The target is bacterial tRNA(adenine(34)) deaminase.

Target sequence: MIKYNKKFMMEAFDLALKGFEKGEVPIGAVMVRDEKIISRQFNRVEELKDSSAHAEILAVRDSSEKLKNSKLVKTSLYVTLEPCIMCMSSLAMARVDNIYFGAFDKRFGFLSTGCSINLLKRFNKNIVVEGGFFKEQSSYILKTFFKILRERE

Starting binder: DEDEELDLEIVDKLINRLKRVLDMIKKANGSNFVFDPSGDDVDEKDLEKFAEFLYEIKKEEKKEEEKKKQ

The two are predicted to dock like this:
Amino acid sequence: MIKYNKKFMMEAFDLALKGFEKGEVPIGAVMVRDEKIISRQFNRVEELKDSSAHAEILAVRDSSEKLKNSKLVKTSLYVTLEPCIMCMSSLAMARVDNIYFGAFDKRFGFLSTGCSINLLKRFNKNIVVEGGFFKEQSSYILKTFFKILRERE
Amino acid sequence: DEDEELDLEIVDKLINRLKRVLDMIKKANGSNFVFDPSGDDVDEKDLEKFAEFLYEIKKEEKKEEEKKKQ
Repeated sequence: MIKYNKKFMMEAFDLALKGFEKGEVPIGAVMVRDEKIISRQFNRVEELKDSSAHAEILAVRDSSEKLKNSKLVKTSLYVTLEPCIMCMSSLAMARVDNIYFGAFDKRFGFLSTGCSINLLKRFNKNIVVEGGFFKEQSSYILKTFFKILRERE
Repeated sequence: DEDEELDLEIVDKLINRLKRVLDMIKKANGSNFVFDPSGDDVDEKDLEKFAEFLYEIKKEEKKEEEKKKQ
């Protein structure tokens, strides 16, 4: 049975802060299999000029390349913010089994905006989604980033 | 190296990176990008709370390591 391990969420937070330093929305993600991190990613929307270059999407792509497989069975994604509909759909399509997230996202979060887990189970019936891990800490990072961004304009 | 226990290395890495981010914020404020009557609730104190949380985790892990060596 795959179990949440807070050290991987802390790795994701380090990546979120790395994105912060680079002027990206501070969302970090790690993909884990067999208690090993196979991908470390943060948002690269500004770097790549790609609105879909979210940490989750980059993690799916990198993991598929490293494992030589489009299906990422027996993997867990740790991400600092609730995935949006795009990212959650991608994770389900890729057969990621566990999705652990930090803060809930009232504006774009898959669950927080009213989508049902049952939509994801059409692609991966065993998918598990759990959130709220370190949610205050994730919120601190995001709020601070957007406050600074508005001030620089 | 695949230990399930909390690795103080990641906690230390996080603390150091957070200090760098806080320093960036202080330098921005000192360069006349100071702020703000915007009414937003967010400030540097929220990230300081994150740092305090990490230090408490580090302190707890040191106590557990000392108990294991007894």

None of these binders has been made or assayed, and all structures and binding effects are computed predictions.

## Mutant 1: F50G/F53L

Made on the starting binder, the first template, F50G/F53L is predicted to diminish binding. Both positions lie in the binder's second helix, where F50 rests against target F13, Q137 and I141, and F53 against target F134 and Q137. The mutant cannot be placed reliably on the target. Losing both rings probably leaves this largely nonpolar patch poorly covered, and glycine may also loosen the helix.

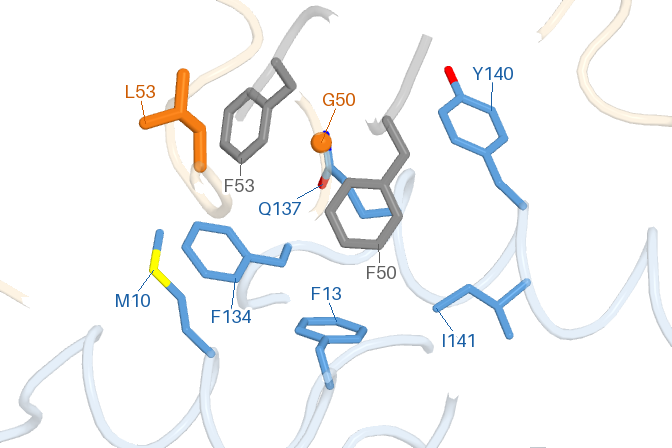
F50G/F53L overlaid on the template's pose near target F13, F134, Q137 and I141, with old side chains gray, new ones orange and target residues blue. Here and below, any dashes link polar atoms that lie close in one sampled model; some don't hold up in repeat predictions, and the text doesn't count them.

## Mutant 2: D3E/E4L/F53V/I57E

D3E/E4L/F53V/I57E is also predicted to diminish binding. In the template's first helix, D3 grazes target K7 and E4 has no stable partner; in the second, F53 meets target F134 and Q137, and I57 meets target M10. No dependable pose emerges. A smaller side chain at 53 and a charge beside the methionine could both erode nonpolar contact, but their effects cannot be separated.

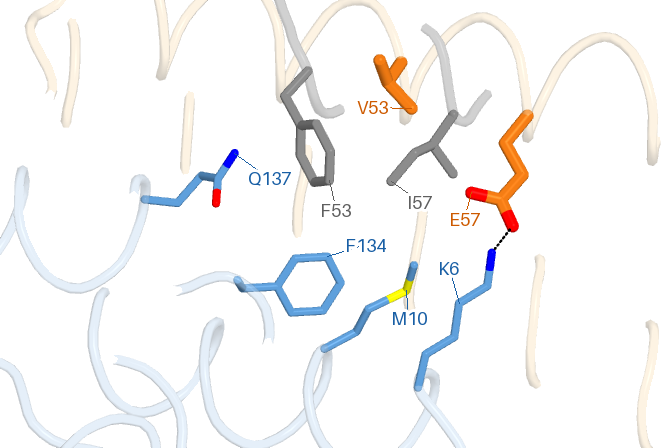
I57E and F53V beside target K6, M10, F134 and Q137.

## Mutant 3: F35G

F35G is predicted to boost binding greatly, and this mutant becomes the template. The phenylalanine, in the binder's loop, lies against target K147, whereas glycine makes no lasting contact. Binder R17 also loses its packing against target E21, though their salt bridge remains. These losses do not explain the gain. Glycine may let the loop adopt a shape that seats the helices better.

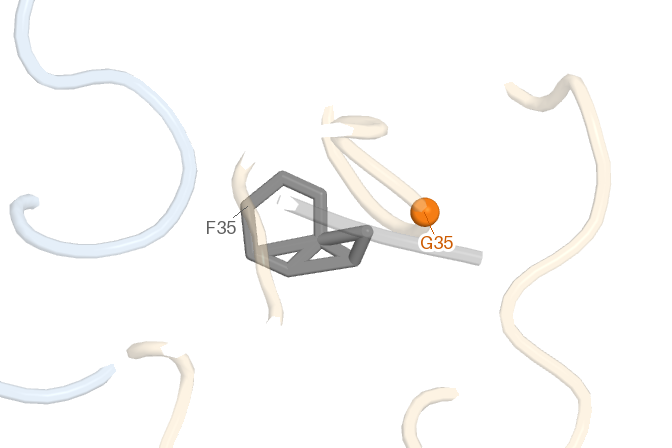
F35G, with the earlier binder overlaid on the mutant's pose and no target residue near enough to draw.

## Mutant 4: L18Y/F33Y

The pair L18Y/F33Y is predicted to diminish binding sharply. Binder L18, in the first helix, contacts target L17, and loop residue F33 only brushes target I148. The mutant's position on the target is uncertain. Tyrosine may be too bulky at 18, or either new hydroxyl may be buried without a partner.

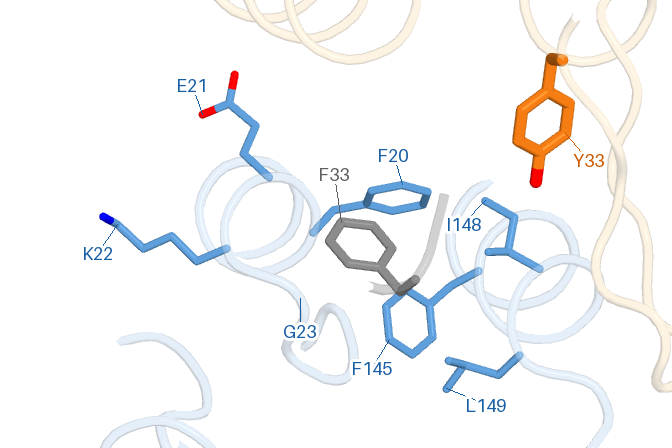
F33Y overlaid on the template's pose near target F20, F145, I148 and L149.

## Mutant 5: I57P

On its own, I57P is predicted to diminish binding severely. Binder I57 makes only slight contact with target M10 in this template, so losing that contact seems too small a cause. Proline lacks the amide hydrogen that helical hydrogen bonding needs, and a distorted second helix would explain why no convincing complex is found.

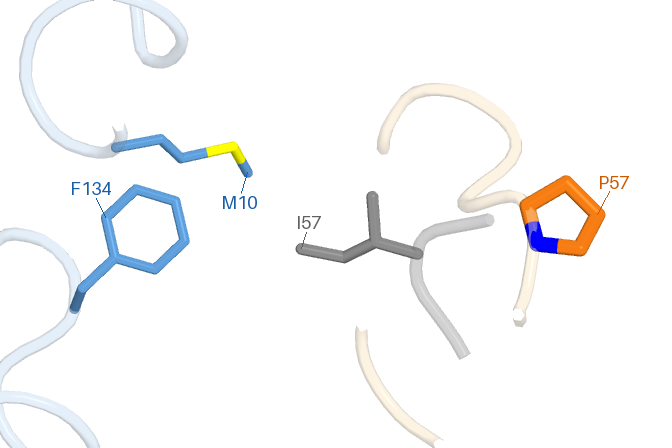
I57P overlaid on the template's pose beside target M10 and F134.

## Mutant 6: R17T

R17T is predicted to diminish binding greatly. From the binder's first helix, R17 forms salt bridges with target D14 and E21 and lies along target L17 and K18. Threonine is short, neutral and less suited to a helix, and the mutant has no reliable pose. Arginine's reach and charge probably both matter between these acidic residues.

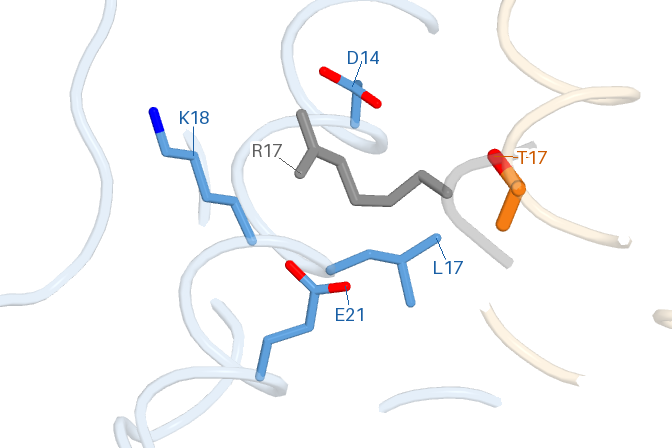
R17T overlaid on the template's pose among target D14, L17, K18 and E21.

## Mutant 7: R17T/F53V

With R17T/F53V, binding is again predicted to diminish steeply. The binder gives up the arginine that bridges target D14 and E21 and the ring that meets target F134 and Q137, and its placement is unresolved. R17T alone already causes a large loss, so little can be learned here about F53V.

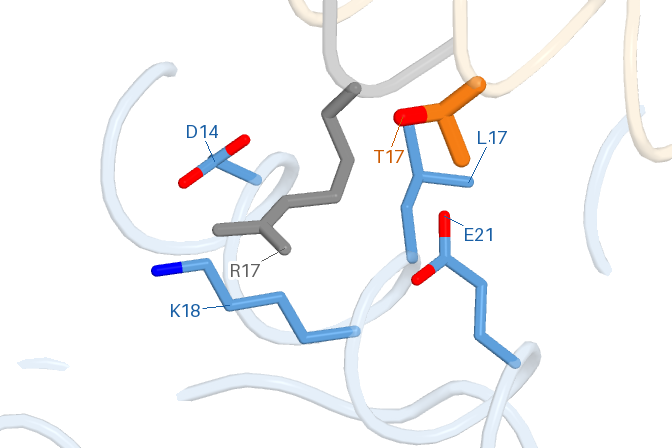
R17T beside target D14, L17, K18 and E21.

## Mutant 8: L14M/F53M

L14M/F53M is predicted to diminish binding. In the first helix, binder L14 sits against target M10, F13 and D14; methionine meets target E11 and D14 instead, leaving the nonpolar partners. Binder M53 keeps target F134 and trades Q137 for M10.

The pose shifts, bringing binder I25 to target T144 and binder A28 to target I148. Meanwhile binder I10 leaves target M10, and binder K13 loses its salt bridge to target E11. The new contacts apparently fail to repay the poorer fit around target M10 and F13.

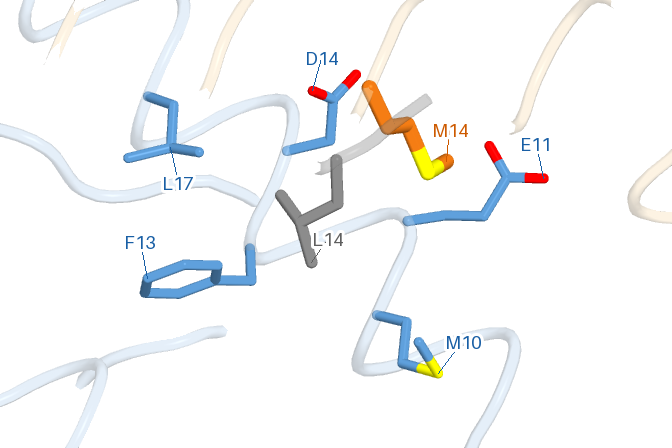
L14M among target M10, E11, F13, D14 and L17.

## Mutant 9: V21L/V42T/D46E/E61D

V21L/V42T/D46E/E61D is predicted to leave binding about the same, and the template is kept. In the first helix, L21 retains valine's contacts with target F20 and E21 but loses L17. In the second, T42 grazes target K147 where valine met I148, and E46 stays against target Y140 and K143 without the salt bridge to the latter. Binder position 61 has no steady partner either way. These conservative changes seem tolerated as a group.

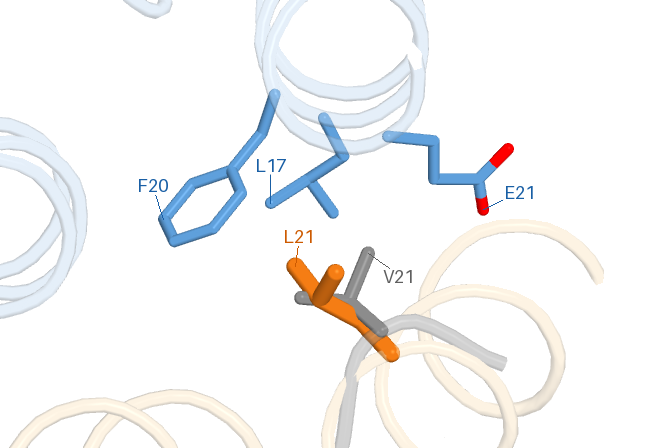
V21L beside target L17, F20 and E21.

## Mutant 10: K13S/L14W/R20H/M24Y

Together, K13S/L14W/R20H/M24Y are predicted to diminish binding drastically. All lie in the binder's first helix. K13 pairs with target E11 and D14, and R20 with target E21, while L14 fits against target M10, F13 and D14, and M24 against target F20 and E21. The mutant yields no trustworthy complex. It removes positive charges and adds bulky rings on the same face, and either could be responsible.

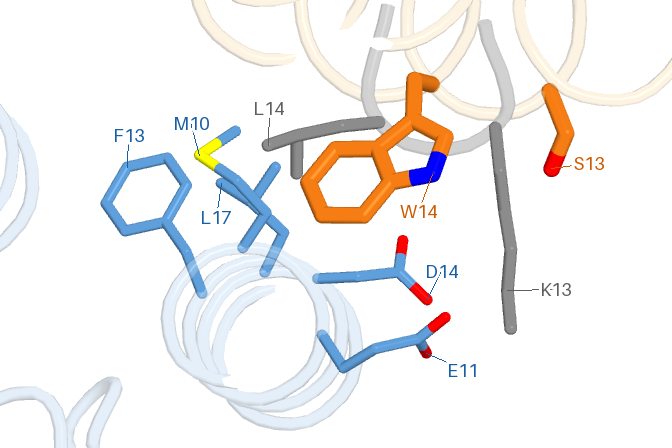
L14W and K13S near target M10, E11, F13 and D14.

## Mutant 11: I10K/F33A/F53I/E61M

I10K/F33A/F53I/E61M is predicted to diminish binding greatly. In the template, I10 covers target M10 and E11, F33 skims target I148, F53 meets target F134 and Q137, and E61 has no regular contact. The new side chains cannot be located with confidence. Lysine might complement target E11 but probably suits M10 poorly, and losing the rings may weaken both the interface and the binder's fold.

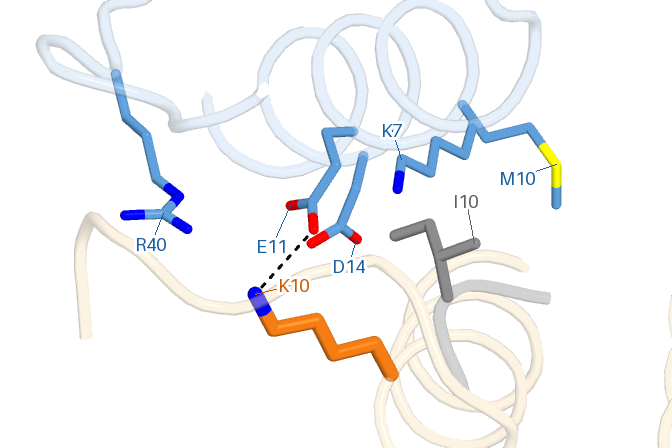
I10K near target K7, M10, E11, D14 and R40.

## Mutant 12: I10N/L14I/F33M/D46P

Binding is predicted to diminish with I10N/L14I/F33M/D46P. Binder N10 hydrogen-bonds to target E11 but no longer covers M10, binder I14 loses target F13, and binder M33 loses the faint contact with target I148. In the second helix, P46 keeps target Y140 but cannot form the salt bridge to K143.

The pose moves, with the same gains at target T144 and I148 as in mutant 8. Both mutants lose the contact between binder position 14 and target F13, which suggests that leucine's shape matters, though neither isolates it.

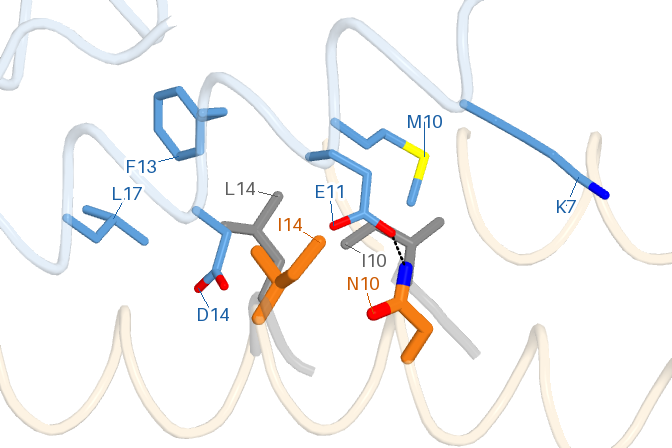
L14I and I10N near target M10, E11, F13 and D14.

## Mutant 13: L14K/R17H/D46E/I57Q

L14K/R17H/D46E/I57Q is predicted to diminish binding heavily. No pose is well supported, so only the old contacts offer guidance. Lysine puts a charge where binder L14 meets target M10 and F13, and histidine is unlikely to span target D14 and E21 as arginine does. These are likelier causes than D46E, which is part of the tolerated mutant 9, or I57Q at the fringe of target M10.

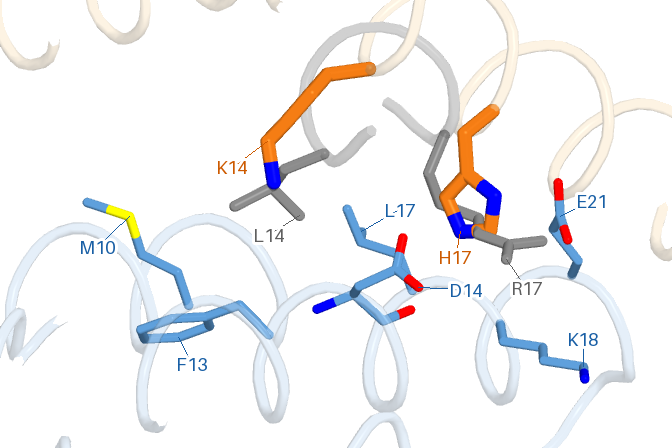
L14K and R17H overlaid on the template's pose near target M10, F13, D14 and E21.

## Mutant 14: D36S/V42D

D36S/V42D is predicted to boost binding, and both substitutions join F35G in the template. Binder loop position 36 has no consistent target contact before or after. Early in the second helix, V42 lies against target I148, whereas D42 only just reaches target K147. An acid may suit the neighborhood of that lysine or stabilize the start of the helix, but the contacts are too sparse to explain the gain or assign it to either substitution.

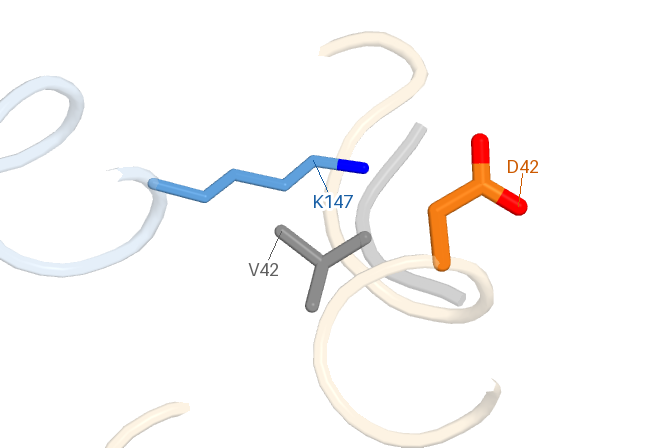
V42D near target K147, with the earlier binder overlaid on the mutant's pose.

## Mutant 15: D7L/G39V

Predicted binding is essentially unchanged by D7L/G39V, so neither substitution is adopted here. Neither original residue engages the target steadily. In the first helix, L7 now lies against target K6, K7 and M10, while V39 in the loop grazes target E151. Binder D3 gains a salt bridge to target K7 as binder K13 loses one to target D14, so gains and losses may cancel.

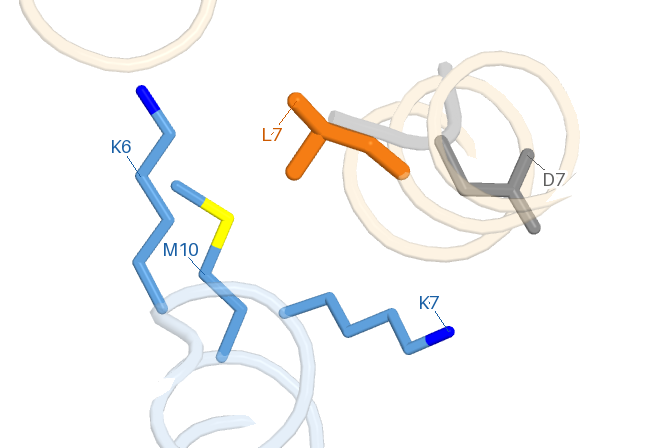
D7L beside target K6, K7 and M10.

## Mutant 16: G39V

G39V alone is predicted to diminish binding. Yet the valine gains contact with target I148 and a backbone hydrogen bond to target E151, and binder D43 pairs with target K147. Binder I25 does lose target F20, which may matter more, or the loop may need glycine's flexibility. Since the same substitution is neutral alongside D7L, leucine at binder position 7 appears to offset its cost.

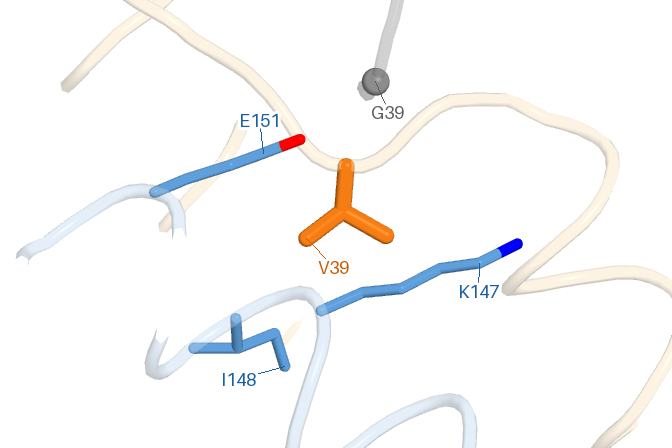
G39V beside target K147, I148 and E151.

## Mutant 17: K13H/I25Y

K13H/I25Y is predicted to diminish binding sharply. Binder K13 forms salt bridges with target E11 and D14, while the shorter, mostly neutral histidine scarcely reaches D14. Farther along the first helix, Y25 keeps target I148 but exchanges F20 for T144, and binder M24 loses target F20 too. Binder R17 gains contacts with target D14 and E21, apparently too little to replace the lost charge pairing and nonpolar cover.

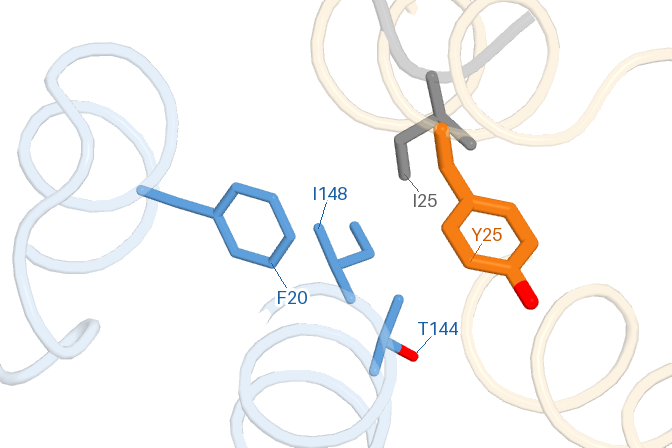
I25Y among target F20, T144 and I148.

## Mutant 18: D7L/L18V/N29K/K67R

The combination D7L/L18V/N29K/K67R is predicted to boost binding and becomes the template. Binder L7 settles against target K7, and binder D3 gains a salt bridge to that lysine and a hydrogen bond to target N5. Binder V18 has less contact with target L17 than leucine does, and positions 29 and 67, late in the first and second helices, remain without steady partners.

There are losses too: binder V11 leaves target M10, binder L47 leaves target I141, and binder K13 no longer pairs with target E11. Mutants 15 and 16 make D7L a plausible contributor, but this gain belongs to the whole set.

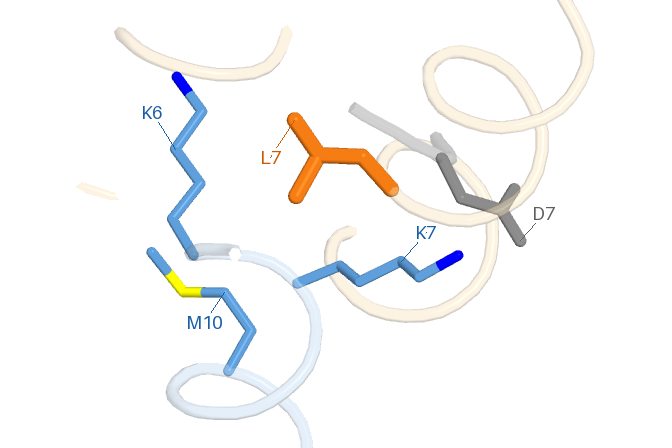
D7L near target K6, K7 and M10.

## Mutant 19: D40L/D43A

D40L/D43A is predicted to diminish binding, and the template stands. At the start of the second helix, L40 reaches target I148 and E151, where aspartate has no stable contact. Binder D43 lies against target I148, close to the like charge of E151; alanine instead meets target T144 and K147, with a backbone hydrogen bond to T144.

Despite these local gains, binder M24 and I25 both lose target F20, and binder D46 loses its packing against target K143. As in mutants 16 and 17, new contacts around target T144 to E151 may come at the expense of F20.

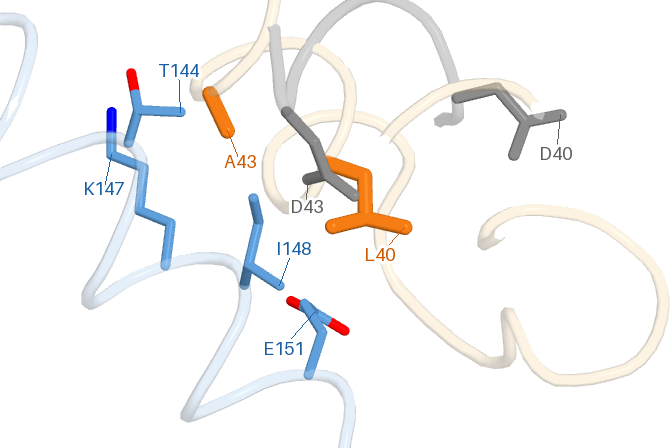
D43A and D40L near target T144, K147, I148 and E151.

## The final design and what the target favors

The best design is mutant 18, which carries D7L/L18V/N29K/F35G/D36S/V42D/K67R relative to the start. It is predicted to bind far better than the starting binder, with a confidently modelled interface.

Final binder: DEDEELLLEIVDKLINRVKRVLDMIKKAKGSNFVGSPSGDDDDEKDLEKFAEFLYEIKKEEKKEEERKKQ

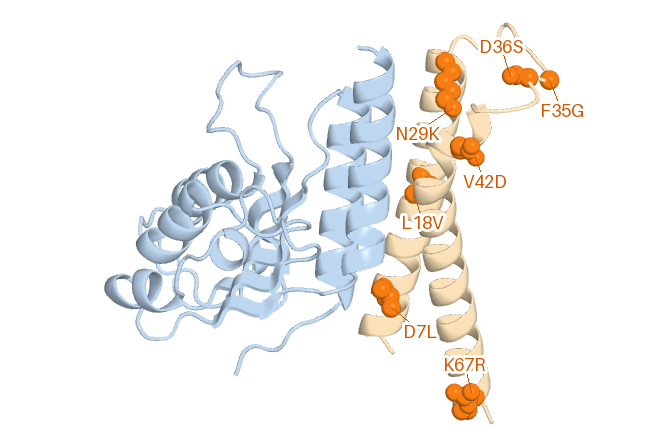
The final complex, with the target pale blue, the binder pale orange and side chains that differ from the start as orange spheres.

The predictions favor a first helix that combines aliphatic side chains with long, positive ones. Binder I10 and L14 cover the area of target M10 and F13, while binder V21, M24 and I25 gather around target F20. Alongside them, binder K13, R17 and R20 complement target D14 and E21. The evidence is most direct for R17, since the others were changed only in combination.

In the second helix, the predictions favor keeping aromatic F50 and F53 against the patch formed by target F13, F134, Q137 and I141, with binder D46, L47 and K49 covering target Y140 to K147. At the edges of the interface they favor glycine at binder positions 35 and 39, the S36/D42 pair, and probably leucine at 7.

They argue against proline at binder position 57 and shorter, neutral residues at 17. Less directly, they argue against replacing L14, removing the rings at 50 and 53, or adding large aromatics to the first helix. Extra contacts near target I148 and E151 do not by themselves improve predicted binding, and every mutant modelled with binder I25 drawn away from target F20 fares worse.